The binding site on this DUF4806 domain-containing protein from Aphidinae posed a problem of mixed chemistry. Acidic glutamates on a helix lay alongside hydrophobic residues and a loop bearing two lysines, so a nanobody had to meet opposite charges and nonpolar surface within one footprint.

Target: MAQRMEIIESRLENIPSYDISNFNNNDSSLIDRDFNISLDNLIDLEIFEEKISGSKEFRTQLVNKLSYIGGKHVKAMVKRVMGKLFKDELLKDFSYTGKKGKKKFCSLGCTSVIFDAVKKQNKFQNSSQNEMEEIIKYVLAQAPFNLKRISDKNFSA

Starting nanobody: QVQLQESGGGLVQAGGSLRLSCAASGRTFSIRLMGWFRQAPGKEREFVAAIRLSGGLTYDADSVKGRFAISRDNAKNTVYLQMNSLKPEDTAVYYCAALKRILDYDDPDAVDYWGQGTQVTVSS

Predicted complex (target, then binder):
């Protein structure tokens, strides 16, 4: 029996579920305040990904909640949605297509959720997928620099 | 342990079709993703396609996109690779793969269990 398999199963069983059952389509200000996924490690990401793939209801509620984040333009909305879903500690391990030994962000169910959430906004419903992808690439590329900036600040203090 | 048994390989003319099957048996409860890799003579094993067993999200290598389709039958613990519009370049040994994790699905080093392989030969 693979020891790694037992560890993964134990962590999946013991991790608290991300509960958005109180999600309300009309309630965007409360959603912004109370909505906190902020994934920071690969194990939690994998659990979240399995929940997205295993429940159409969960996926639909998640898309609705993220859609209410909104933004002035597509770039602003994509950045805000990425910030609500992920911490830089996780994002540093990704590039969009998985180059240079990094994991593939484009392969995640979260990626399609982001696209659906943005397109659910009437003013963004015709947004190009390429445009959203370029914004995601930018956010991923910034993650290691954001962490280094924070680390340098803490070291100097 | 998990055993993977492939079937459905063979000889086919260019433009033809084949359907590969892979049945998983043993302690399959930890498997999250199944897929196919292939290895042509003198080349490294390369990713072909994969499917997540929960929800059925699929992944395809660019070289087979639009021509190959992966699917699953969870009741039988079996995945299928429908291969259409076959080209001589598709000639290879095709290996079933099973993974306990969903990330790194296209990295042969991340595969937890391999099948023995089935030969696919596409004649011109």
């Amino acid at each position: 029996m693979a020891q790694r398999m037992e560890i993964i199963e134990s962590r999946l069983e013991n991790i608290p579920s991300y509960d958005i059952s109180n999600f309300n389509n009309n309630d965007s200000s409360l959603i912004d305040r109370d909505f906190n996924i902020s994934l920071d490690n690969l194990i939690d990401l994998e659990i979240f990904e399995e929940k997205i793939s295993g429940s159409k209801e969960f996926r639909t509620q998640l898309v609705n909640k993220l859609s209410y984040i909104g933004g002035k333009h597509v770039k602003a909305m994509v950045k805000r949605v990425m910030g609500k879903l992920f911490k830089d500690e996780l994002l540093k391990d990704f590039s969009y297509t998985g180059k240079k030994g990094k994991k593939k962000f484009c392969s995640l169910g979260c990626t399609s959720v982001i696209f659906d959430a943005v397109k659910k906004q009437n003013k963004f419903q015709n947004s190009s997928q390429n445009e959203m992808e370029e914004i995601i690439k930018y956010v991923l590329a910034q993650a290691p620099f954001n962490l280094k900036r924070i680390s340098d600040k803490n070291f100097s203090a | 342990q998990v055993q993977l048994q492939e079937s459905g390989g063979g000889l086919v003319q260019a433009g033809g079709s084949l359907r590969l099957s892979c049945a998983a048996s043993g302690r399959t409860f930890s498997i999250r993703l199944m897929g196919w890799f292939r290895q042509a003579p003198g080349k490294e094993r390369e990713f072909v396609a994969a499917i997540r067993l929960s929800g059925g999200l699929t992944y395809d290598a660019d070289s087979v996109k639009g021509r190959f389709a992966i699917s699953r039958d969870n009741a039988k613990n079996t995945v299928y690779l429908q291969m259409n519009s076959l080209k001589p370049e598709d000639t290879a040994v095709y290996y079933c793969a099973a993974l306990k994790r969903i990330l790194d699905y296209d990295d042969p080093d991340a595969v937890d269990y391999w099948g023995q392989g089935t030969q696919v030969t596409v004649s011109s």

All structures and binding outcomes were predicted computationally from modelled interfaces, and none was measured. Numbering ran sequentially along each chain and followed no antibody scheme. Each round made one or two replacements in the template, the best design up to that point.

## Round 1: positions 57 and 106

Replacing L with P at position 57 in CDR2 and D with N at position 106 in CDR3 greatly reduced predicted binding. Binder L57 had only grazed target S107 and G109, while D106 had formed a salt bridge with target K104. The variant could not be placed reliably. The lost charge, proline's backbone constraint, or both may have been responsible.

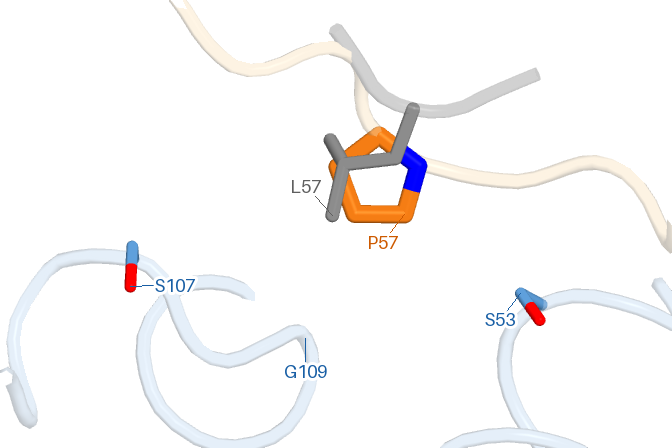
L to P at position 57, with the old side chain gray, the new one orange, and target S53, S107 and G109 blue. Dashes in these pictures mark polar contacts in a single prediction; the text goes by what most predictions agree on, which may be fewer bonds.

## Round 2: position 103

L to S at position 103 in CDR3 was predicted to be highly damaging. The leucine had rested against target L42 and K103, and no dependable complex emerged with serine. A small polar side chain probably could not supply the same nonpolar packing.

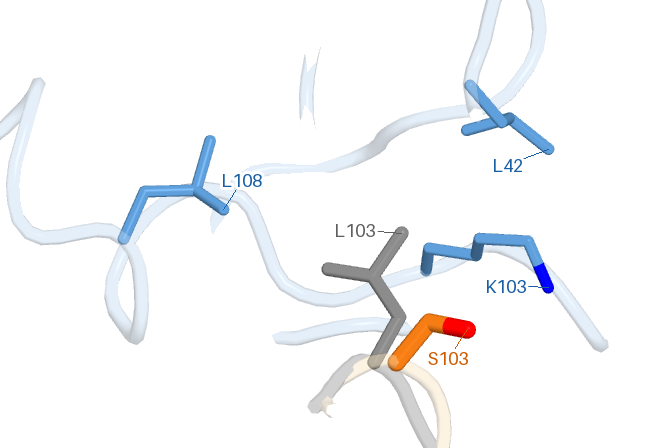
L to S at position 103, overlaid on the template's pose, with target L42, K103 and L108.

## Round 3: position 101

R to A at position 101 in CDR3 scored below the template. Arginine had lain against target E46 and formed a salt bridge with it, whereas alanine hardly reached it. That loss apparently outweighed a new hydrogen bond from binder S54 to target E50.

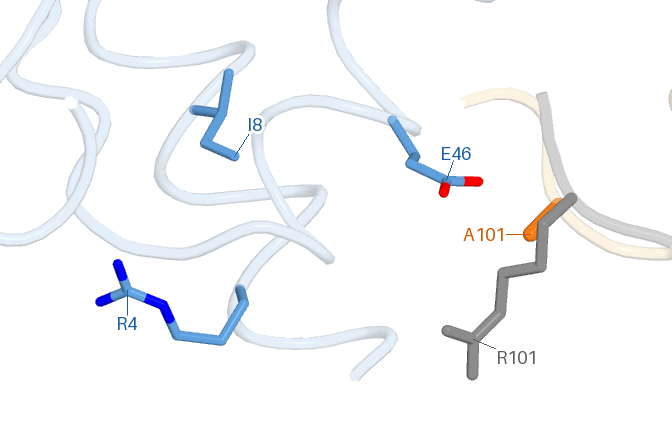
R to A at position 101, with target R4, I8 and E46.

## Round 4: positions 55 and 100

G to S at position 55 in CDR2, with K to R at position 100 in CDR3, was predicted to diminish binding sharply. The original residues had made only marginal contact with target S53 and E46, respectively. The variant's placement was uncertain, and those slight contacts did not explain the decline.

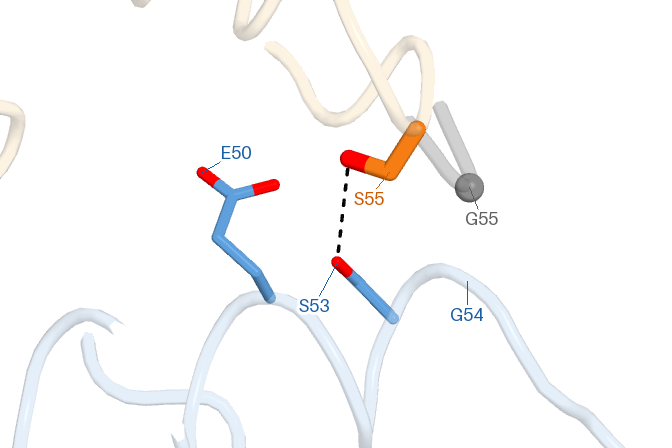
G to S at position 55, with target E50, S53 and G54.

## Round 5: position 55

G to H at position 55, made alone, scored far below the template. Glycine had just brushed target S53, and histidine yielded no reliable complex. The position may have lacked room for a side chain or required a backbone shape that glycine adopts most easily.

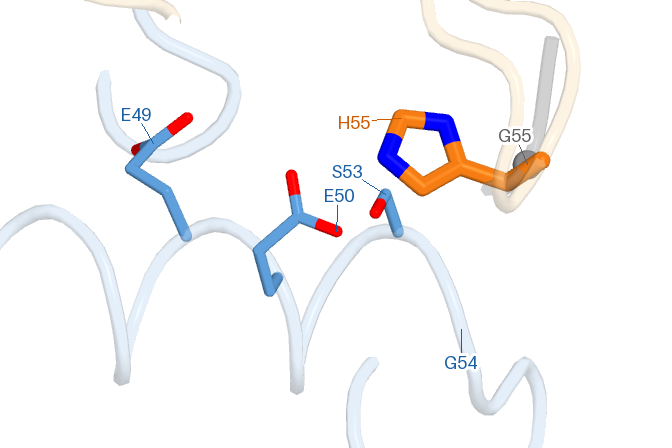
G to H at position 55, overlaid on the template's pose, with target E49, E50, S53 and G54.

## Round 6: positions 54 and 57

Two CDR2 replacements, S to I at position 54 and L to Y at position 57, improved predicted binding. Isoleucine gave up serine's side-chain hydrogen bond to target S53 but kept the backbone one. Tyrosine packed against target G109, which leucine had only skimmed.

The salt bridge to target E50 passed from binder R52 to R32 in CDR1. Binder Y59 lost its hydrogen bond to the target S107 backbone, and binder I102 its packing against target E49. Fuller coverage by tyrosine may have helped, though neither replacement was isolated. Both entered the template.

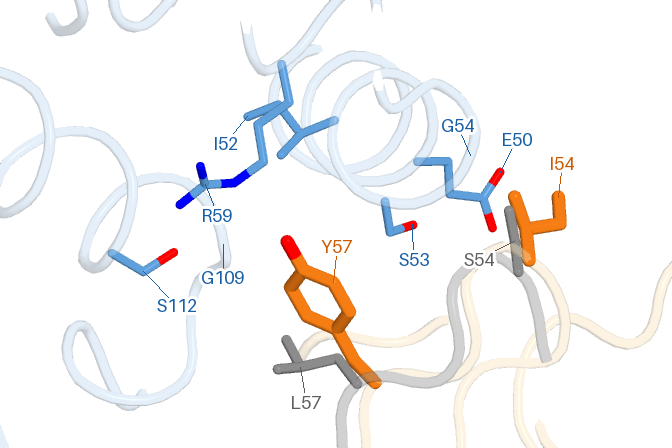
S to I at position 54 and L to Y at position 57, with target residues including E50, S53 and G109.

## Round 7: position 103

L to H at position 103 greatly reduced predicted binding. In the updated template, leucine had contacted target L42, L45 and E46, with a backbone hydrogen bond to E46. The variant had no well-defined placement, suggesting that the polar imidazole ring suited this leucine-lined patch poorly.

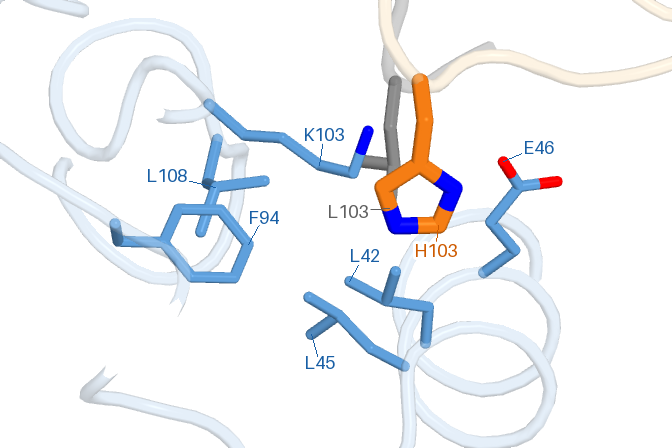
L to H at position 103, overlaid on the template's pose, with target residues including L42, L45 and E46.

## Round 8: positions 54 and 55

I to R at position 54, paired with G to S at position 55, was predicted to be severely damaging. The backbone of binder I54 had hydrogen-bonded to target S53, while binder G55 lightly touched target S53 and G54. No trustworthy complex resulted. This fitted the earlier sensitivity of position 55, although arginine may have contributed.

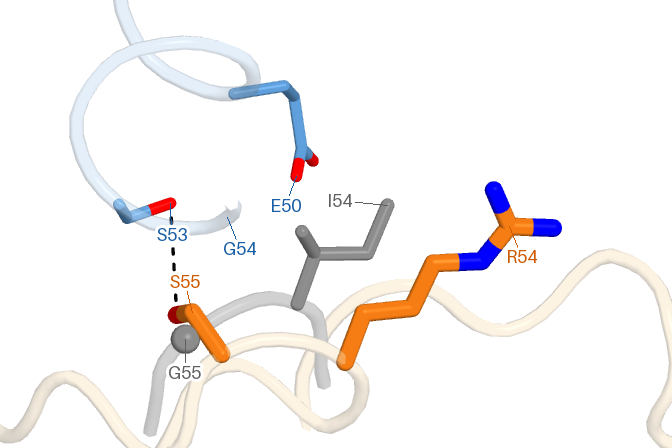
I to R at position 54 and G to S at position 55, with target E50, S53 and G54.

## Round 9: positions 100 and 101

K to I at position 100 and R to H at position 101 were together predicted to boost binding. Lysine had lacked a persistent partner, whereas isoleucine settled against target R4 and I8. Histidine hydrogen-bonded to target E46, where arginine had packed.

Binder F29 and I54 gained packing against target L12 and E50, respectively, although binder R52 lost packing against target E49 and binder R32 approached the like-charged target R11. Added nonpolar contact, with a polar partner retained for E46, plausibly explained the gain. The pair was carried forward.

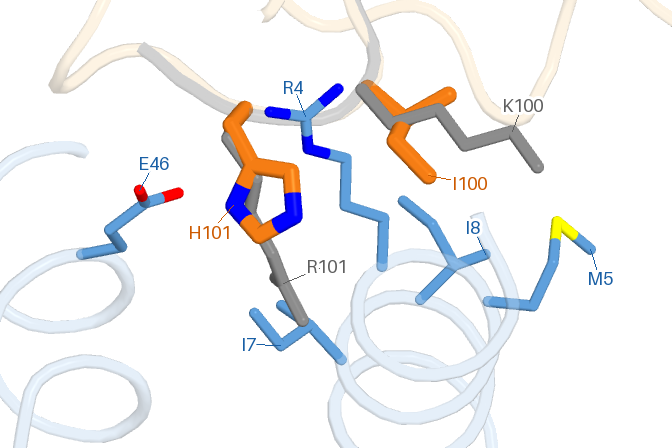
K to I at position 100 and R to H at position 101, with the old binder overlaid on the new pose beside target R4, I8 and E46.

## Round 10: positions 57 and 59

Y to F at position 57 and Y to L at position 59, both in CDR2, scored far below the template. Binder Y57 had packed against target S53, but phenylalanine made only glancing contacts. Leucine still met target S107 but lacked tyrosine's hydrogen bond to its backbone. Binder R52 also lost its bond to the target E49 backbone, while binder Y105 gained one to target S107. Removing the hydroxyls may have loosened CDR2's fit.

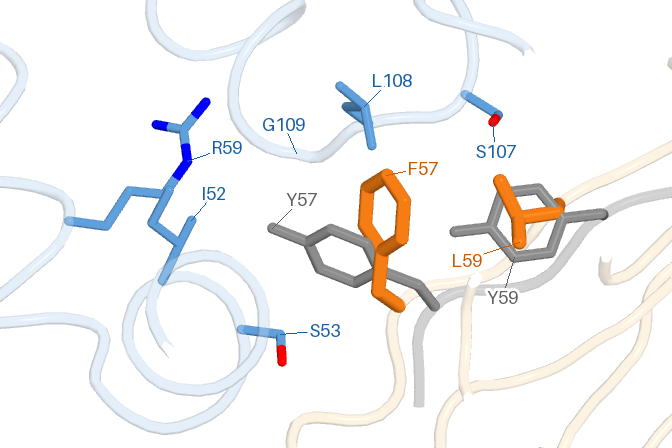
Y to F at position 57 and Y to L at position 59, with target residues including S53, S107 and G109.

## Round 11: positions 102 and 112

With I to H at position 102 and D to G at position 112, both in CDR3, predicted binding was greatly reduced. Isoleucine had packed against target E46 and E49 and hydrogen-bonded to E46 through its backbone. Aspartate had formed a salt bridge with target R4. The variant could not be positioned with confidence, and either disturbed packing or lost charge could have been the cause.

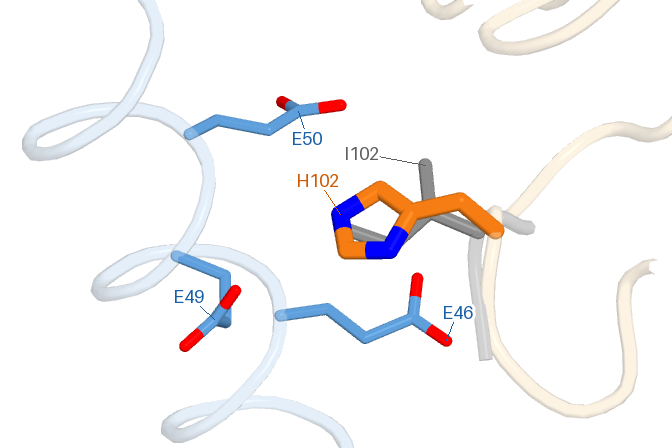
I to H at position 102, overlaid on the template's pose, with target E46, E49 and E50.

## Round 12: positions 29 and 54

F to L at position 29 in CDR1, with I to N at position 54, was predicted to diminish binding greatly. Leucine lost phenylalanine's contact with target L12. Asparagine kept the backbone bond to target S53 but traded packing against target E50 for a hydrogen bond to its backbone. The nanobody shifted, separating binder I100 from target I8 and breaking the salt bridge from binder D112 to target R4. The new bond apparently could not offset these losses.

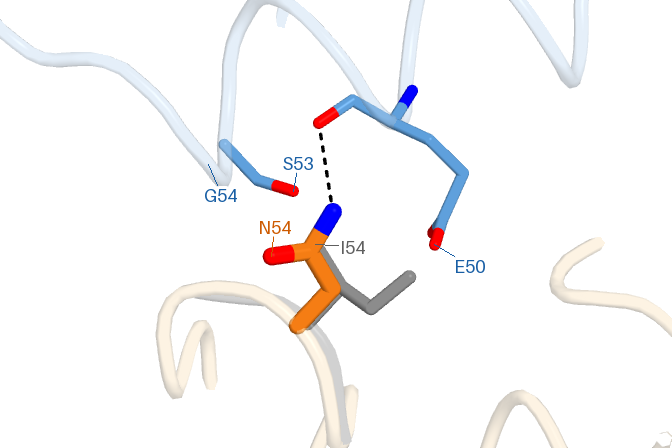
I to N at position 54, with target E50, S53 and G54.

## Round 13: position 55

G to D at position 55 scored far below the template. Glycine had sat lightly against target S53 and G54, and aspartate left the complex poorly defined. Since variants carrying serine or histidine had fared similarly, crowding or backbone strain seemed likelier than charge alone.

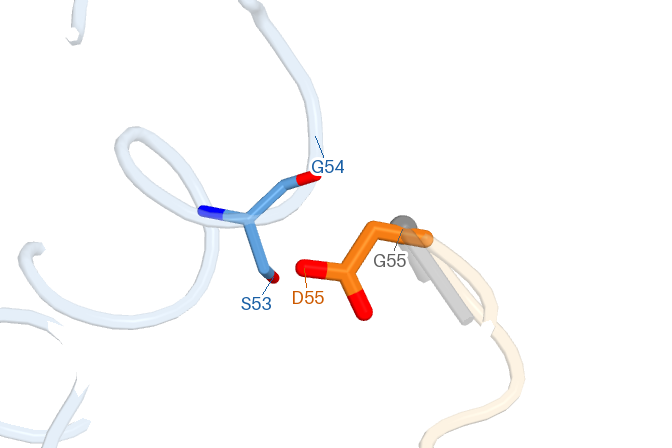
G to D at position 55, overlaid on the template's pose, with target S53 and G54.

## Round 14: positions 29 and 52

F to D at position 29, with R to G at position 52 in CDR2, was predicted to be very damaging. Aspartate did not maintain the contact with target L12. Arginine had held target E49 through a salt bridge and a hydrogen bond to its backbone, whereas glycine merely grazed target E50. The nanobody adopted a different pose, possibly because these anchors were gone.

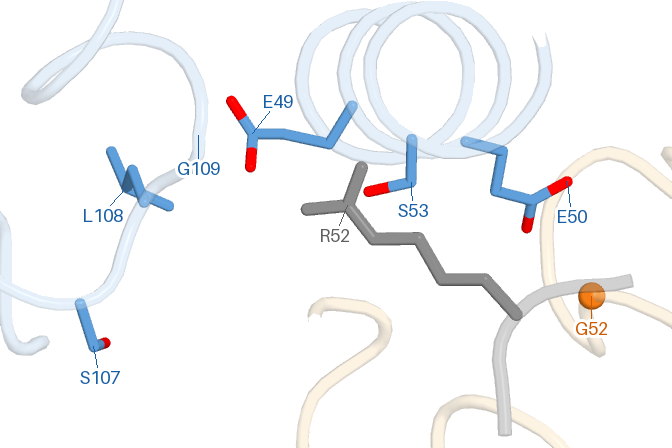
R to G at position 52, with target residues including E49, E50 and S53.

## Round 15: position 103

L to F at position 103 improved predicted binding. In this template, leucine had packed against target E46 and K103; phenylalanine kept both and also reached target L42, L45 and F94. Binder R52 gained a hydrogen bond to target S53, and binder R32 no longer lay close to target R11, although packing against target L12 and I8 was lost. Unlike serine or histidine, the large nonpolar ring appeared to fill the hydrophobic patch well, and it was retained.

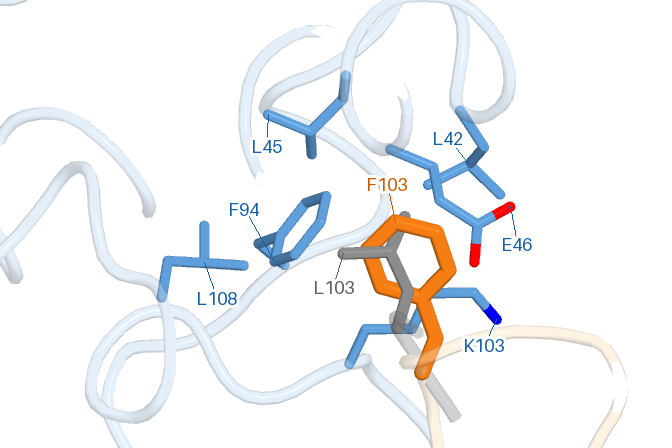
L to F at position 103, with target residues including L42, L45, F94 and K103.

## What the predictions favored

The round 15 design was the best overall and scored far above the starting nanobody. It carried the new residues I54, Y57, I100, H101 and F103.

Final nanobody: QVQLQESGGGLVQAGGSLRLSCAASGRTFSIRLMGWFRQAPGKEREFVAAIRLIGGYTYDADSVKGRFAISRDNAKNTVYLQMNSLKPEDTAVYYCAALIHIFDYDDPDAVDYWGQGTQVTVSS

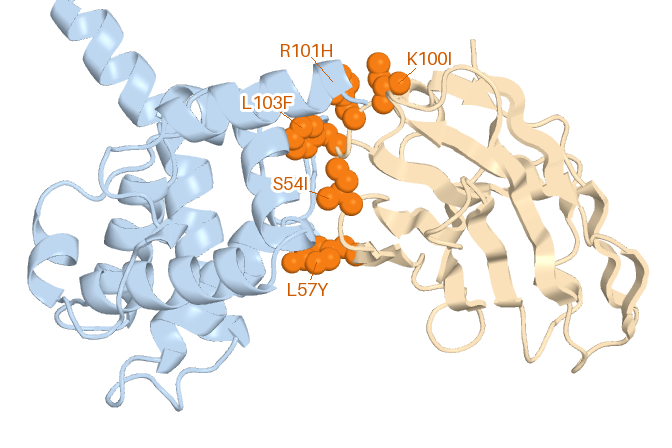
The final complex, with the target pale blue, the binder pale orange and the side chains that differed from the start as orange spheres.

In the confidently modelled final interface, CDR2 and CDR3 carried most contacts. The predictions favored a large hydrophobic side chain at binder position 103 against target L42, L45 and F94, supported by nonpolar packing from binder I102 and a hydrogen-bond partner for target E46 at position 101. Complementary charges flanked this core: binder R32 and R52 met target E50 and E49, while binder D104 and D106 met target K103 and K104.

Binder tyrosines 57, 59 and 105 covered the surface around target S107 and G109. Isoleucines at binder positions 54 and 100 were favored only as parts of pairs, and I100 was not among the final steady contacts.

The predictions argued most directly against replacing binder G55, putting polar residues at position 103, or shortening position 101 to alanine. Paired replacements also cautioned, less specifically, against removing the charges of binder R52 and D106, the tyrosines at 57 and 59, or the nonpolar side chains at 54 and 102.